The target is a CMP/dCMP-type deaminase domain-containing protein from Caudoviricetes sp.

Target sequence: MNIDTTIVKNLKTLALSGGHPKVWVASALVHRNKIISYGTNQMKTHPYQHRYSKNDQCVYWHAETLAIYNADKKLNFDKFKKSVLYVVRVKYNGAGKNKFVSGLAKPCDGCMRCIKKYEIKSVIYTLDFEENVDENFGVMIL

Starting minibinder: QSKMEQIIEFMKEPMEELMEKLEELAEQEDEGEEKAEARELLMQLLEMLIEVAEQKLGNPMFSDEQKEEIRKLLKRARKMKRAVKQL

Structure prediction before any mutation:
């Protein structure tokens, strides 16, 4: 699996543009090295997100579902099967070096229901930062 | 270092990497689908950084000095975007 770390770095920066004061997640749907759409978690609700969440814990837009929602306006359903979803989270390590580091971005159950409905080929997500460990990623082949 | 200064520093890393990609692409002599795809992706990433920079300029938590740093990043990203269009 080839992971485009340039996309990851740009999504980390995009995640910090979100409106949430503590949770910074960005996602992009990629097909043949082209970004089809992207999204960040939002401080607002939407029926699309609520449809997949099926509980009160996921009332706000997640980055993954927003990215898929935006892509659905542009792609036919068949192209989702050949697409890769990047999910990137950052967190602020205030106790350490006062810097932003990678956070675990494995999609929640609600977002996974959306991802599976569109038959997205694979998901690449950031893992929690570990001191003195080279950055690695989670990969789901679906 | 404030959180706002760290956000600005965080934006610089992708900017430097995109400049390197632009230089590599400009030196590439093969004109084909691979170069065209790389050009398009580079354009999309630059547009993303521009969007972030523009949004941050509207954020009152950044000082005037910090906004000037963001303006410099924005100007650089726009210059790179123009250069990509010439490839």
């Amino acid at each position: 699996m080839n992971i485009d770390t340039t996309i990851v770095k740009n999504l980390k920066t995009l995640a910090l543009s979100g409106g949430h004061p503590k949770v910074w997640v960005a996602s992009a749907l990629v097909h043949r090295n082209k970004i089809i759409s992207y999204g960040t978690n939002q401080m607002k609700t939407h029926p699309y997100q609520h449809r997949y969440s099926k509980n009160d814990q996921c009332v706000y837009w997640h980055a993954e579902t927003l990215a898929i929602y935006n892509a659905d306006k542009k792609l036919n359903f068949d192209k989702f099967k050949k697409s890769v979803l990047y999910v990137v989270r950052v967190k602020y390590n205030g106790a350490g070096k006062n810097k932003f580091v990678s956070g675990l971005a494995k999609p929640c159950d609600g977002c996974m229901r959306c991802i599976k409905k569109y038959e997205i080929k694979s998901v690449i997500y950031t893992l929690d930062f570990e001191e003195n460990v080279d950055e690695n990623f989670g990969v789901m082949i679906l | 270092q404030s959180k706002m200064e760290q956000i600005i520093e965080f934006m610089k890393e992708p900017m430097e990497e995109l400049m390197e990609k632009l230089e590599e692409l400009a030196e590439q002599e093969d004109e084909g689908e691979e170069k065209a795809e790389a050009r398009e992706l580079l354009m999309q990433l630059l547009e993303m950084l521009i969007e972030v920079a523009e949004q941050k300029l509207g954020n009152p938590m950044f000082s005037d000095e910090q906004k000037e740093e963001i303006r410099k990043l924005l100007k650089r990203a726009r210059k790179m975007k123009r250069a990509v269009k010439q490839l």

All structures and outcomes here are computed predictions, not measurements.

Q: Should F10H+E17R go into an affinity-maturation round?

A: No; predicted binding falls sharply. In the starting binder, Phe10 nestles against the target's Lys12, Thr13, Leu16, Val90 and Phe100, while Glu17 hydrogen-bonds to target Thr6 and forms a salt bridge with Lys9. The candidate cannot be placed reliably on the target. Histidine may be too polar for that patch and arginine may repel Lys9, but either mutation could be responsible.

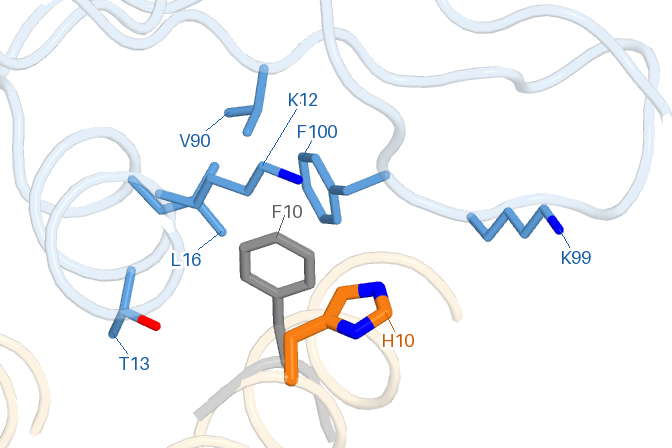
F10H, overlaid on the starting pose near target Lys12, Thr13, Leu16 and Phe100, with the old side chain gray, the new one orange and target residues blue. The close-ups each come from a single predicted structure, whose polar contacts are dashed; the discussion ignores those that don't recur across predictions.

Q: If we make E17L+Q44M, do we lose affinity?

A: Yes, predicted affinity drops steeply. Again no dependable pose emerges. Leucine cannot reproduce Glu17's polar bonds to target Thr6 and Lys9, and methionine is a poor substitute for the binder's Gln44, which hydrogen-bonds to the backbone of target Ile35. Losing either anchor might explain the result.

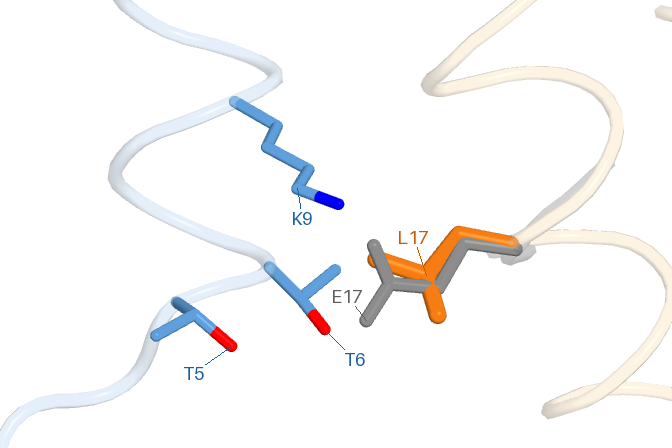
E17L beside target Thr5, Thr6 and Lys9.

Q: Does E16Q favour binding or disfavour it?

A: It strongly disfavours it in the model. Position 16, on the binder's first helix, has no lasting contact with the target as either glutamate or glutamine. The contacts do not explain this loss.

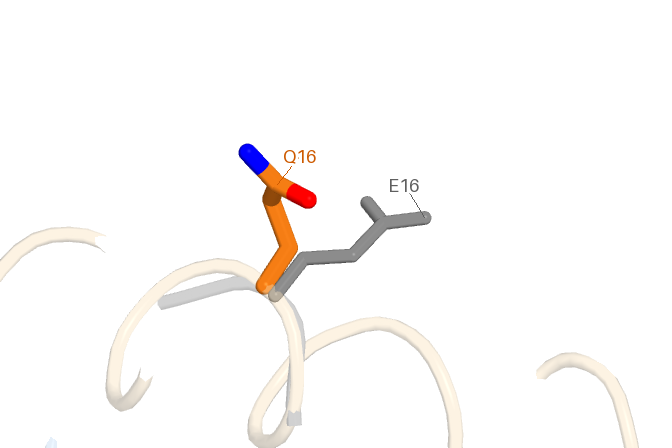
E16Q, with no target residue near enough to draw.

Q: What is the verdict on L18H+V52Y?

A: Highly detrimental to predicted binding. The binder's Leu18 only grazes target Thr6 and Asn10, whereas Val52, on the second helix, rests against target Thr13, Leu14 and Ser17. The candidate has no trustworthy pose. Tyrosine may be too bulky there, though the polar histidine could also contribute.

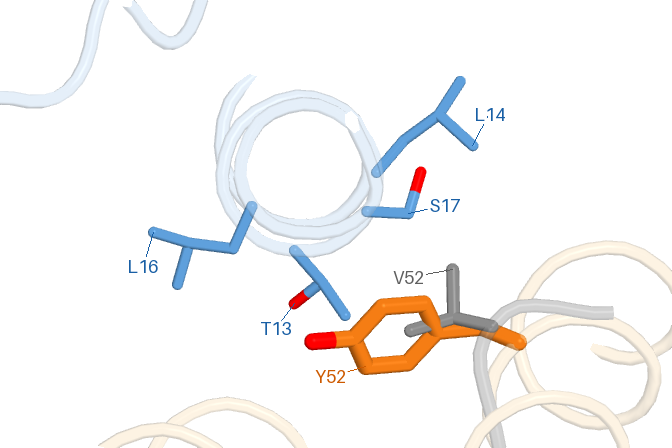
V52Y among target Thr13, Leu14, Leu16 and Ser17.

Q: Would K3M+Q55R bind better or worse than the starting design?

A: Better, by prediction, and it becomes the working design. Like the lysine before it, the binder's Met3 lies against target Tyr92 and Phe100. Arg55 keeps glutamine's hydrogen bond to the backbone of target Ser17, while binder Leu49 loses touch with target Thr13. An uncharged, greasy side chain plausibly suits the aromatic rings better, but neither mutation can be credited alone.

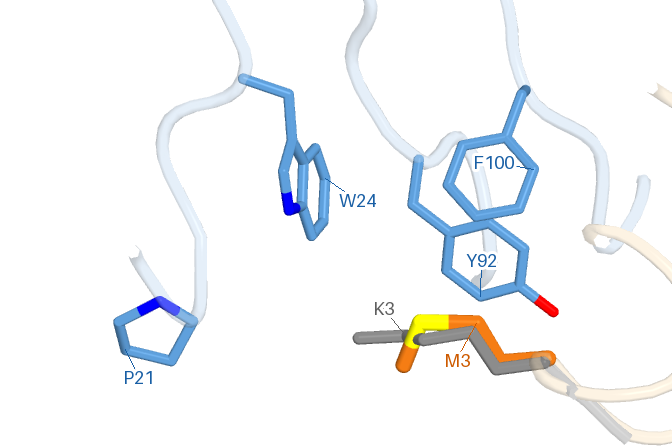
K3M near target Trp24, Tyr92 and Phe100.

Q: Is L45K harmful or helpful to the complex?

A: It is predicted to be very harmful. Leu45, on the binder's second helix, sits against target Asn10, near Ile7 and Ile35. With lysine, the model finds no convincing arrangement, probably because a charge is costly in this sheltered spot.

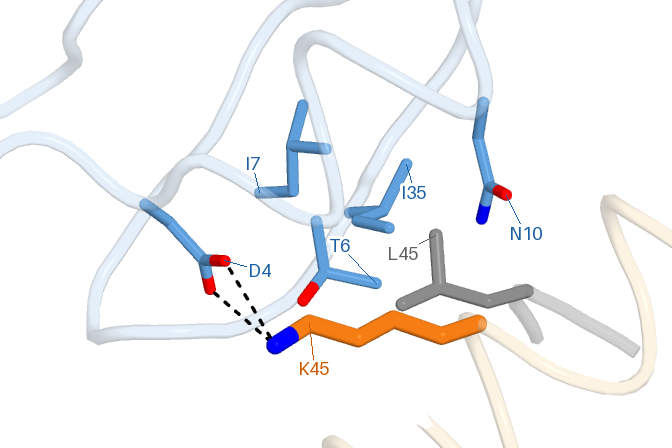
L45K near target Thr6, Ile7, Asn10 and Ile35.

Q: Does E37Q+K56V merit a place in affinity maturation?

A: It is optional; predicted binding is about the same, so the working design stands. Binder position 37 only brushes target Arg32, and as glutamine also Asn33. Lys56 hydrogen-bonds to the backbone of target Leu16 and touches Ser17, whereas valine holds neither. The lysine's contacts seem dispensable, although shifting contacts along the binder's first helix may compensate.

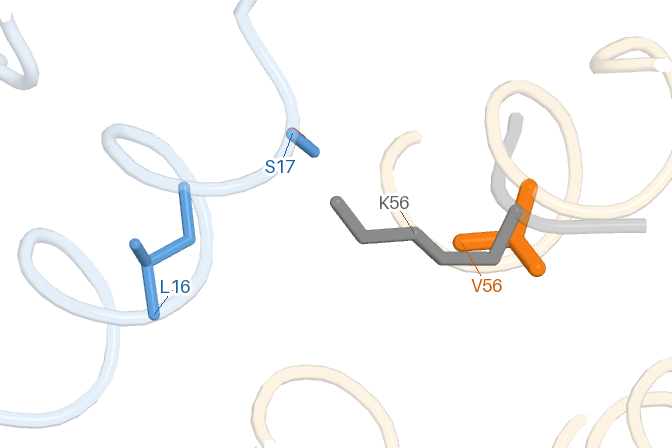
K56V beside target Leu16 and Ser17.

Q: Does making K56F cost affinity?

A: No, predicted affinity rises, and K56F joins the working design. The binder's Phe56 gives up the backbone hydrogen bond and lies against target Leu16 and Ser17. Its broad ring probably covers surface that the shorter valine cannot reach. Elsewhere, binder Gln6 leaves target Phe100 and gains a hydrogen bond to Tyr92, and binder Glu51 settles against target Tyr38.

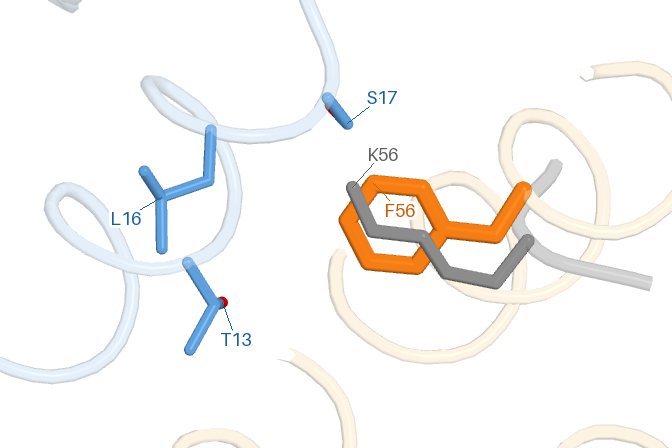
K56F beside target Thr13, Leu16 and Ser17.

Q: Is binding favoured or disfavoured by E40Q+M48I?

A: Neither, the model suggests, and the pair is not adopted. The binder's Gln40 loses glutamate's salt bridge and only skims target Lys34. Met48 reaches target Asn10, Leu11, Leu14 and Tyr38, while isoleucine keeps just Leu14 and Tyr38. The salt bridge appears expendable, and a shorter hydrophobic residue seems adequate at position 48.

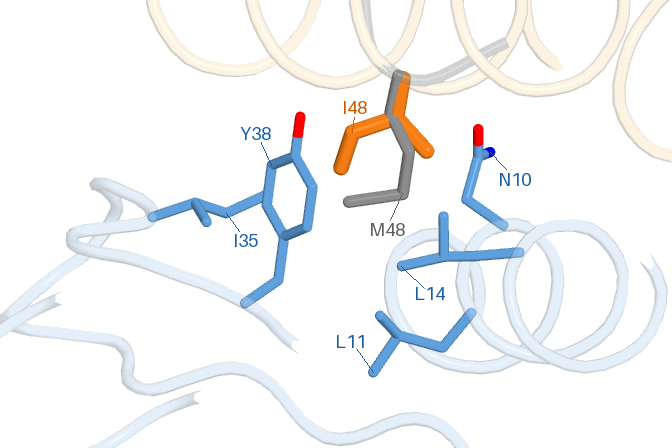
M48I near target Asn10, Leu11, Leu14 and Tyr38.

Q: And the verdict on Q6I+K21N?

A: Neutral for predicted binding, so the working design stays. The binder's Ile6 loses glutamine's hydrogen bond to target Tyr92, but still touches Tyr92 and Lys99 and adds Phe100. Asn21 hardly reaches target Thr6, which Lys21 leans on. Extra nonpolar contact may offset these losses.

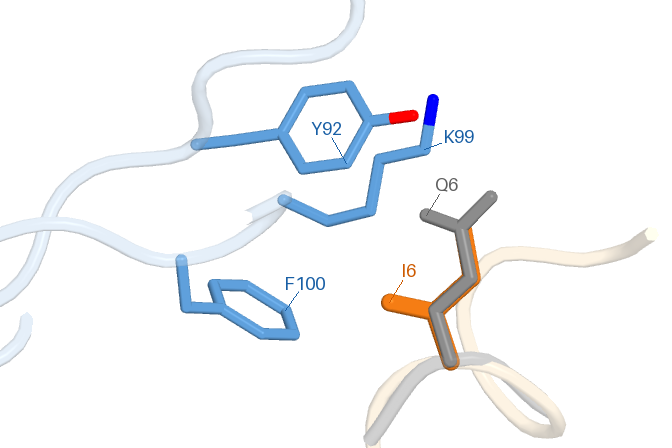
Q6I beside target Tyr92, Lys99 and Phe100.

Q: Would M48E bind better or worse than the working design?

A: Worse, as modelled, so methionine stays. The binder's Glu48 gains a hydrogen bond to target Asn10 and still meets Leu14 and Tyr38, but loses Leu11. Binder Gln6 and Glu51 also lose their hydrogen bonds to target Tyr92 and Tyr38. Since isoleucine also leaves Leu11 with no evident penalty, the likelier problem is a charge in a largely hydrophobic site.

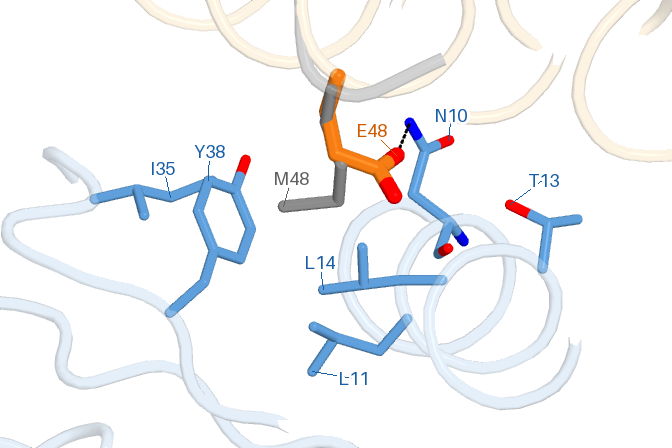
M48E among target Asn10, Leu11, Leu14 and Tyr38.

Q: Does E51V harm or help the complex?

A: Neither; it is roughly neutral in the prediction and is not kept. The binder's Glu51 hydrogen-bonds to and rests on target Tyr38, which valine scarcely reaches. That bond may add little because water can satisfy the same groups.

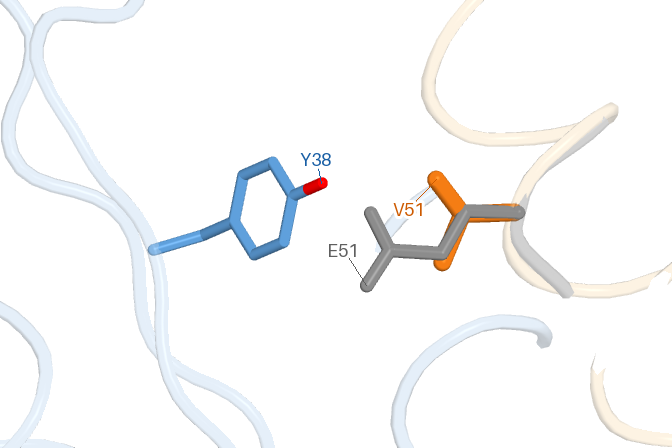
E51V beside target Tyr38.

Q: Should affinity maturation include M3Y+V52H?

A: No; it is expected to weaken binding greatly. The binder's Tyr3 keeps target Tyr92 and adds Trp24 and Phe100. His52 retains valine's contacts with target Thr13, Leu14 and Ser17 and adds a hydrogen bond to Thr13. These richer contacts do not explain the loss. Both candidates with a ring at position 52 fare badly, which suggests crowding, but each carries another mutation.

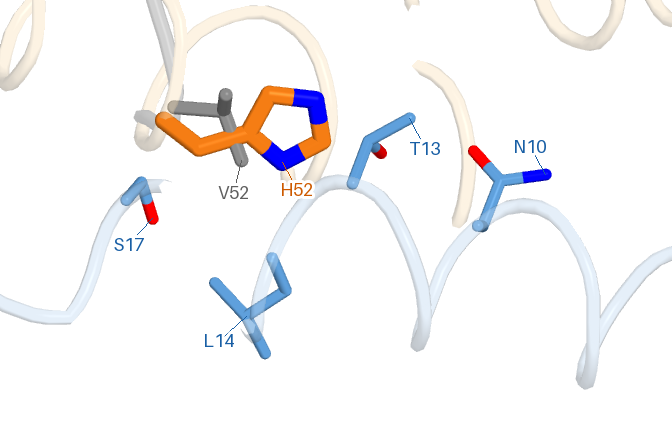
V52H among target Asn10, Thr13, Leu14 and Ser17.

Q: With F10M+K21T, do we lose affinity?

A: No, predicted affinity holds about level, and the working design is unchanged. The binder's Met10 keeps target Lys12, Leu16 and Phe100 while losing Thr13, and Thr21 lets go of target Thr6. Position 10 seems to need nonpolar bulk more than a ring, and Lys21 again looks nonessential.

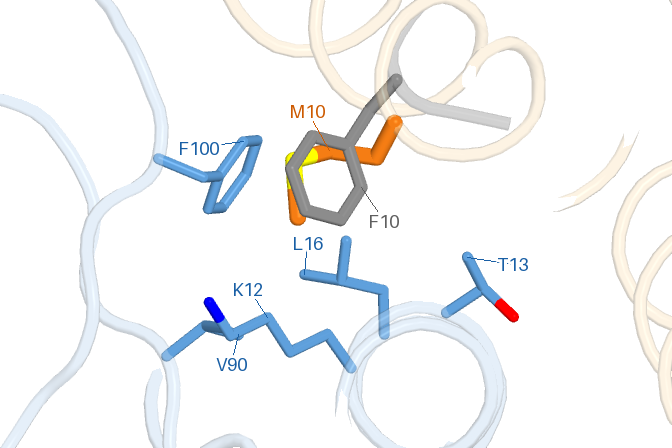
F10M near target Lys12, Thr13, Leu16 and Phe100.

Q: Does E69Q work for binding or against it?

A: Neither, by prediction, and it is left out. Position 69 is on the binder's third helix, where neither side chain makes sustained contact with the target.

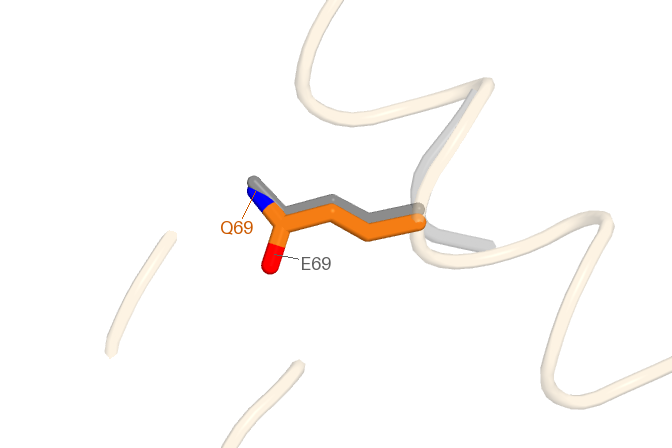
E69Q, with no target residue within drawing range.

Q: What is the verdict on E17D?

A: Neutral in the model, so glutamate remains. The binder's shorter Asp17 no longer lies against target Thr6, but preserves the hydrogen bond to it and the salt bridge with Lys9. Alongside the arginine and leucine candidates, this suggests that the acidic group matters more than its reach.

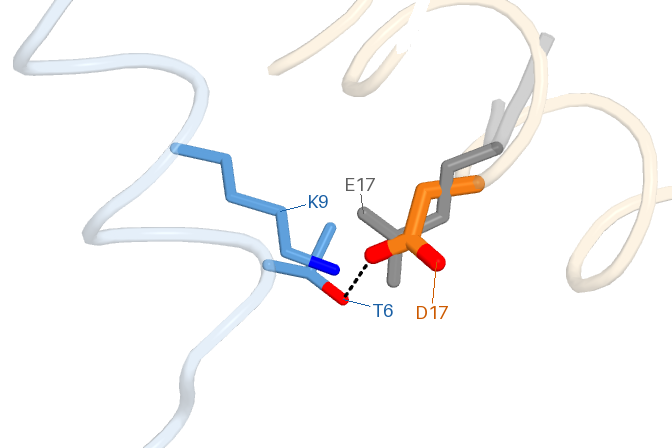
E17D beside target Thr6 and Lys9.

Q: Would M3I+V52A bind more or less tightly than the working design?

A: About equally, by prediction, so it is not carried forward. The binder's Ile3 keeps target Tyr92 and adds Phe100. Ala52 retains target Thr13 and Leu14 but loses Ser17, as does binder Arg55's hydrogen bond. Position 52 appears to tolerate shrinking better than growing.

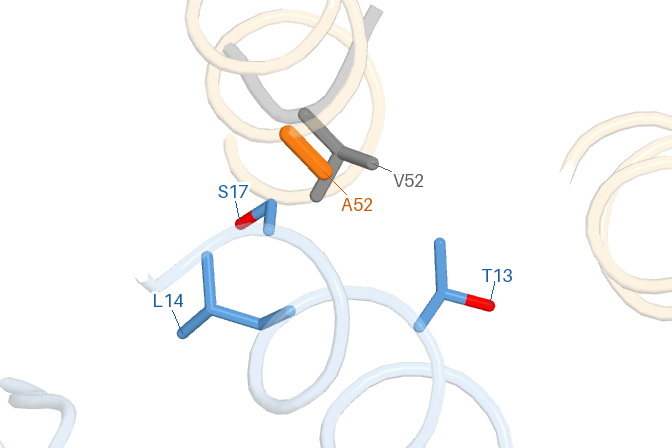
V52A near target Thr13, Leu14 and Ser17.

Q: Which design is best overall?

A: The one carrying K3M+Q55R+K56F, which has a confidently modelled interface and is predicted to bind far better than the start.

Final minibinder: QSMMEQIIEFMKEPMEELMEKLEELAEQEDEGEEKAEARELLMQLLEMLIEVAERFLGNPMFSDEQKEEIRKLLKRARKMKRAVKQL

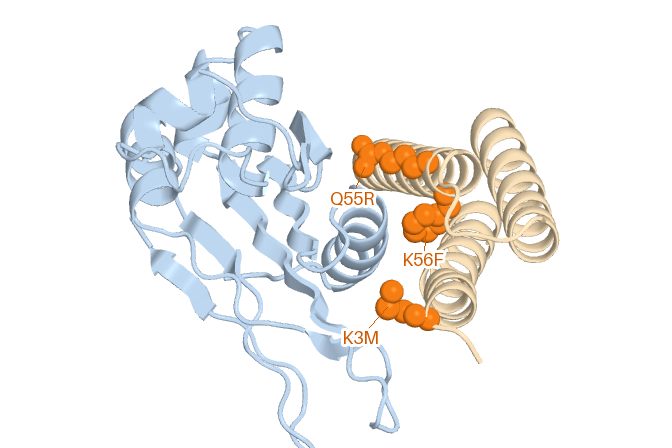
The final complex, with the target pale blue, the binder pale orange and the mutated side chains as orange spheres.

Q: What does this target want from a binder?

A: The predictions favour two helices lying along the target helix that spans Thr6 to Ser17. On the binder's first helix, they favour nonpolar bulk at position 10 against target Leu16 and Phe100, and an acid at 17 for target Thr6 and Lys9. Methionine at 3, beside target Tyr92, is supported only together with arginine at 55.

On the second helix, they favour leucine at 45, a hydrophobic residue at 48 against target Leu14 and Tyr38, a small nonpolar one at 52, and phenylalanine at 56 over target Leu16 and Ser17. Binder Gln44, bonded to the backbone of target Ile35, is prudent to keep, while positions 6, 21, 40 and 51 appear forgiving.

The predictions argue against lysine at binder position 45, glutamate at 48 and, for unexplained reasons, glutamine at 16. On evidence from paired mutations only, they also discourage rings at 52, histidine at 10 and removing the acid at 17.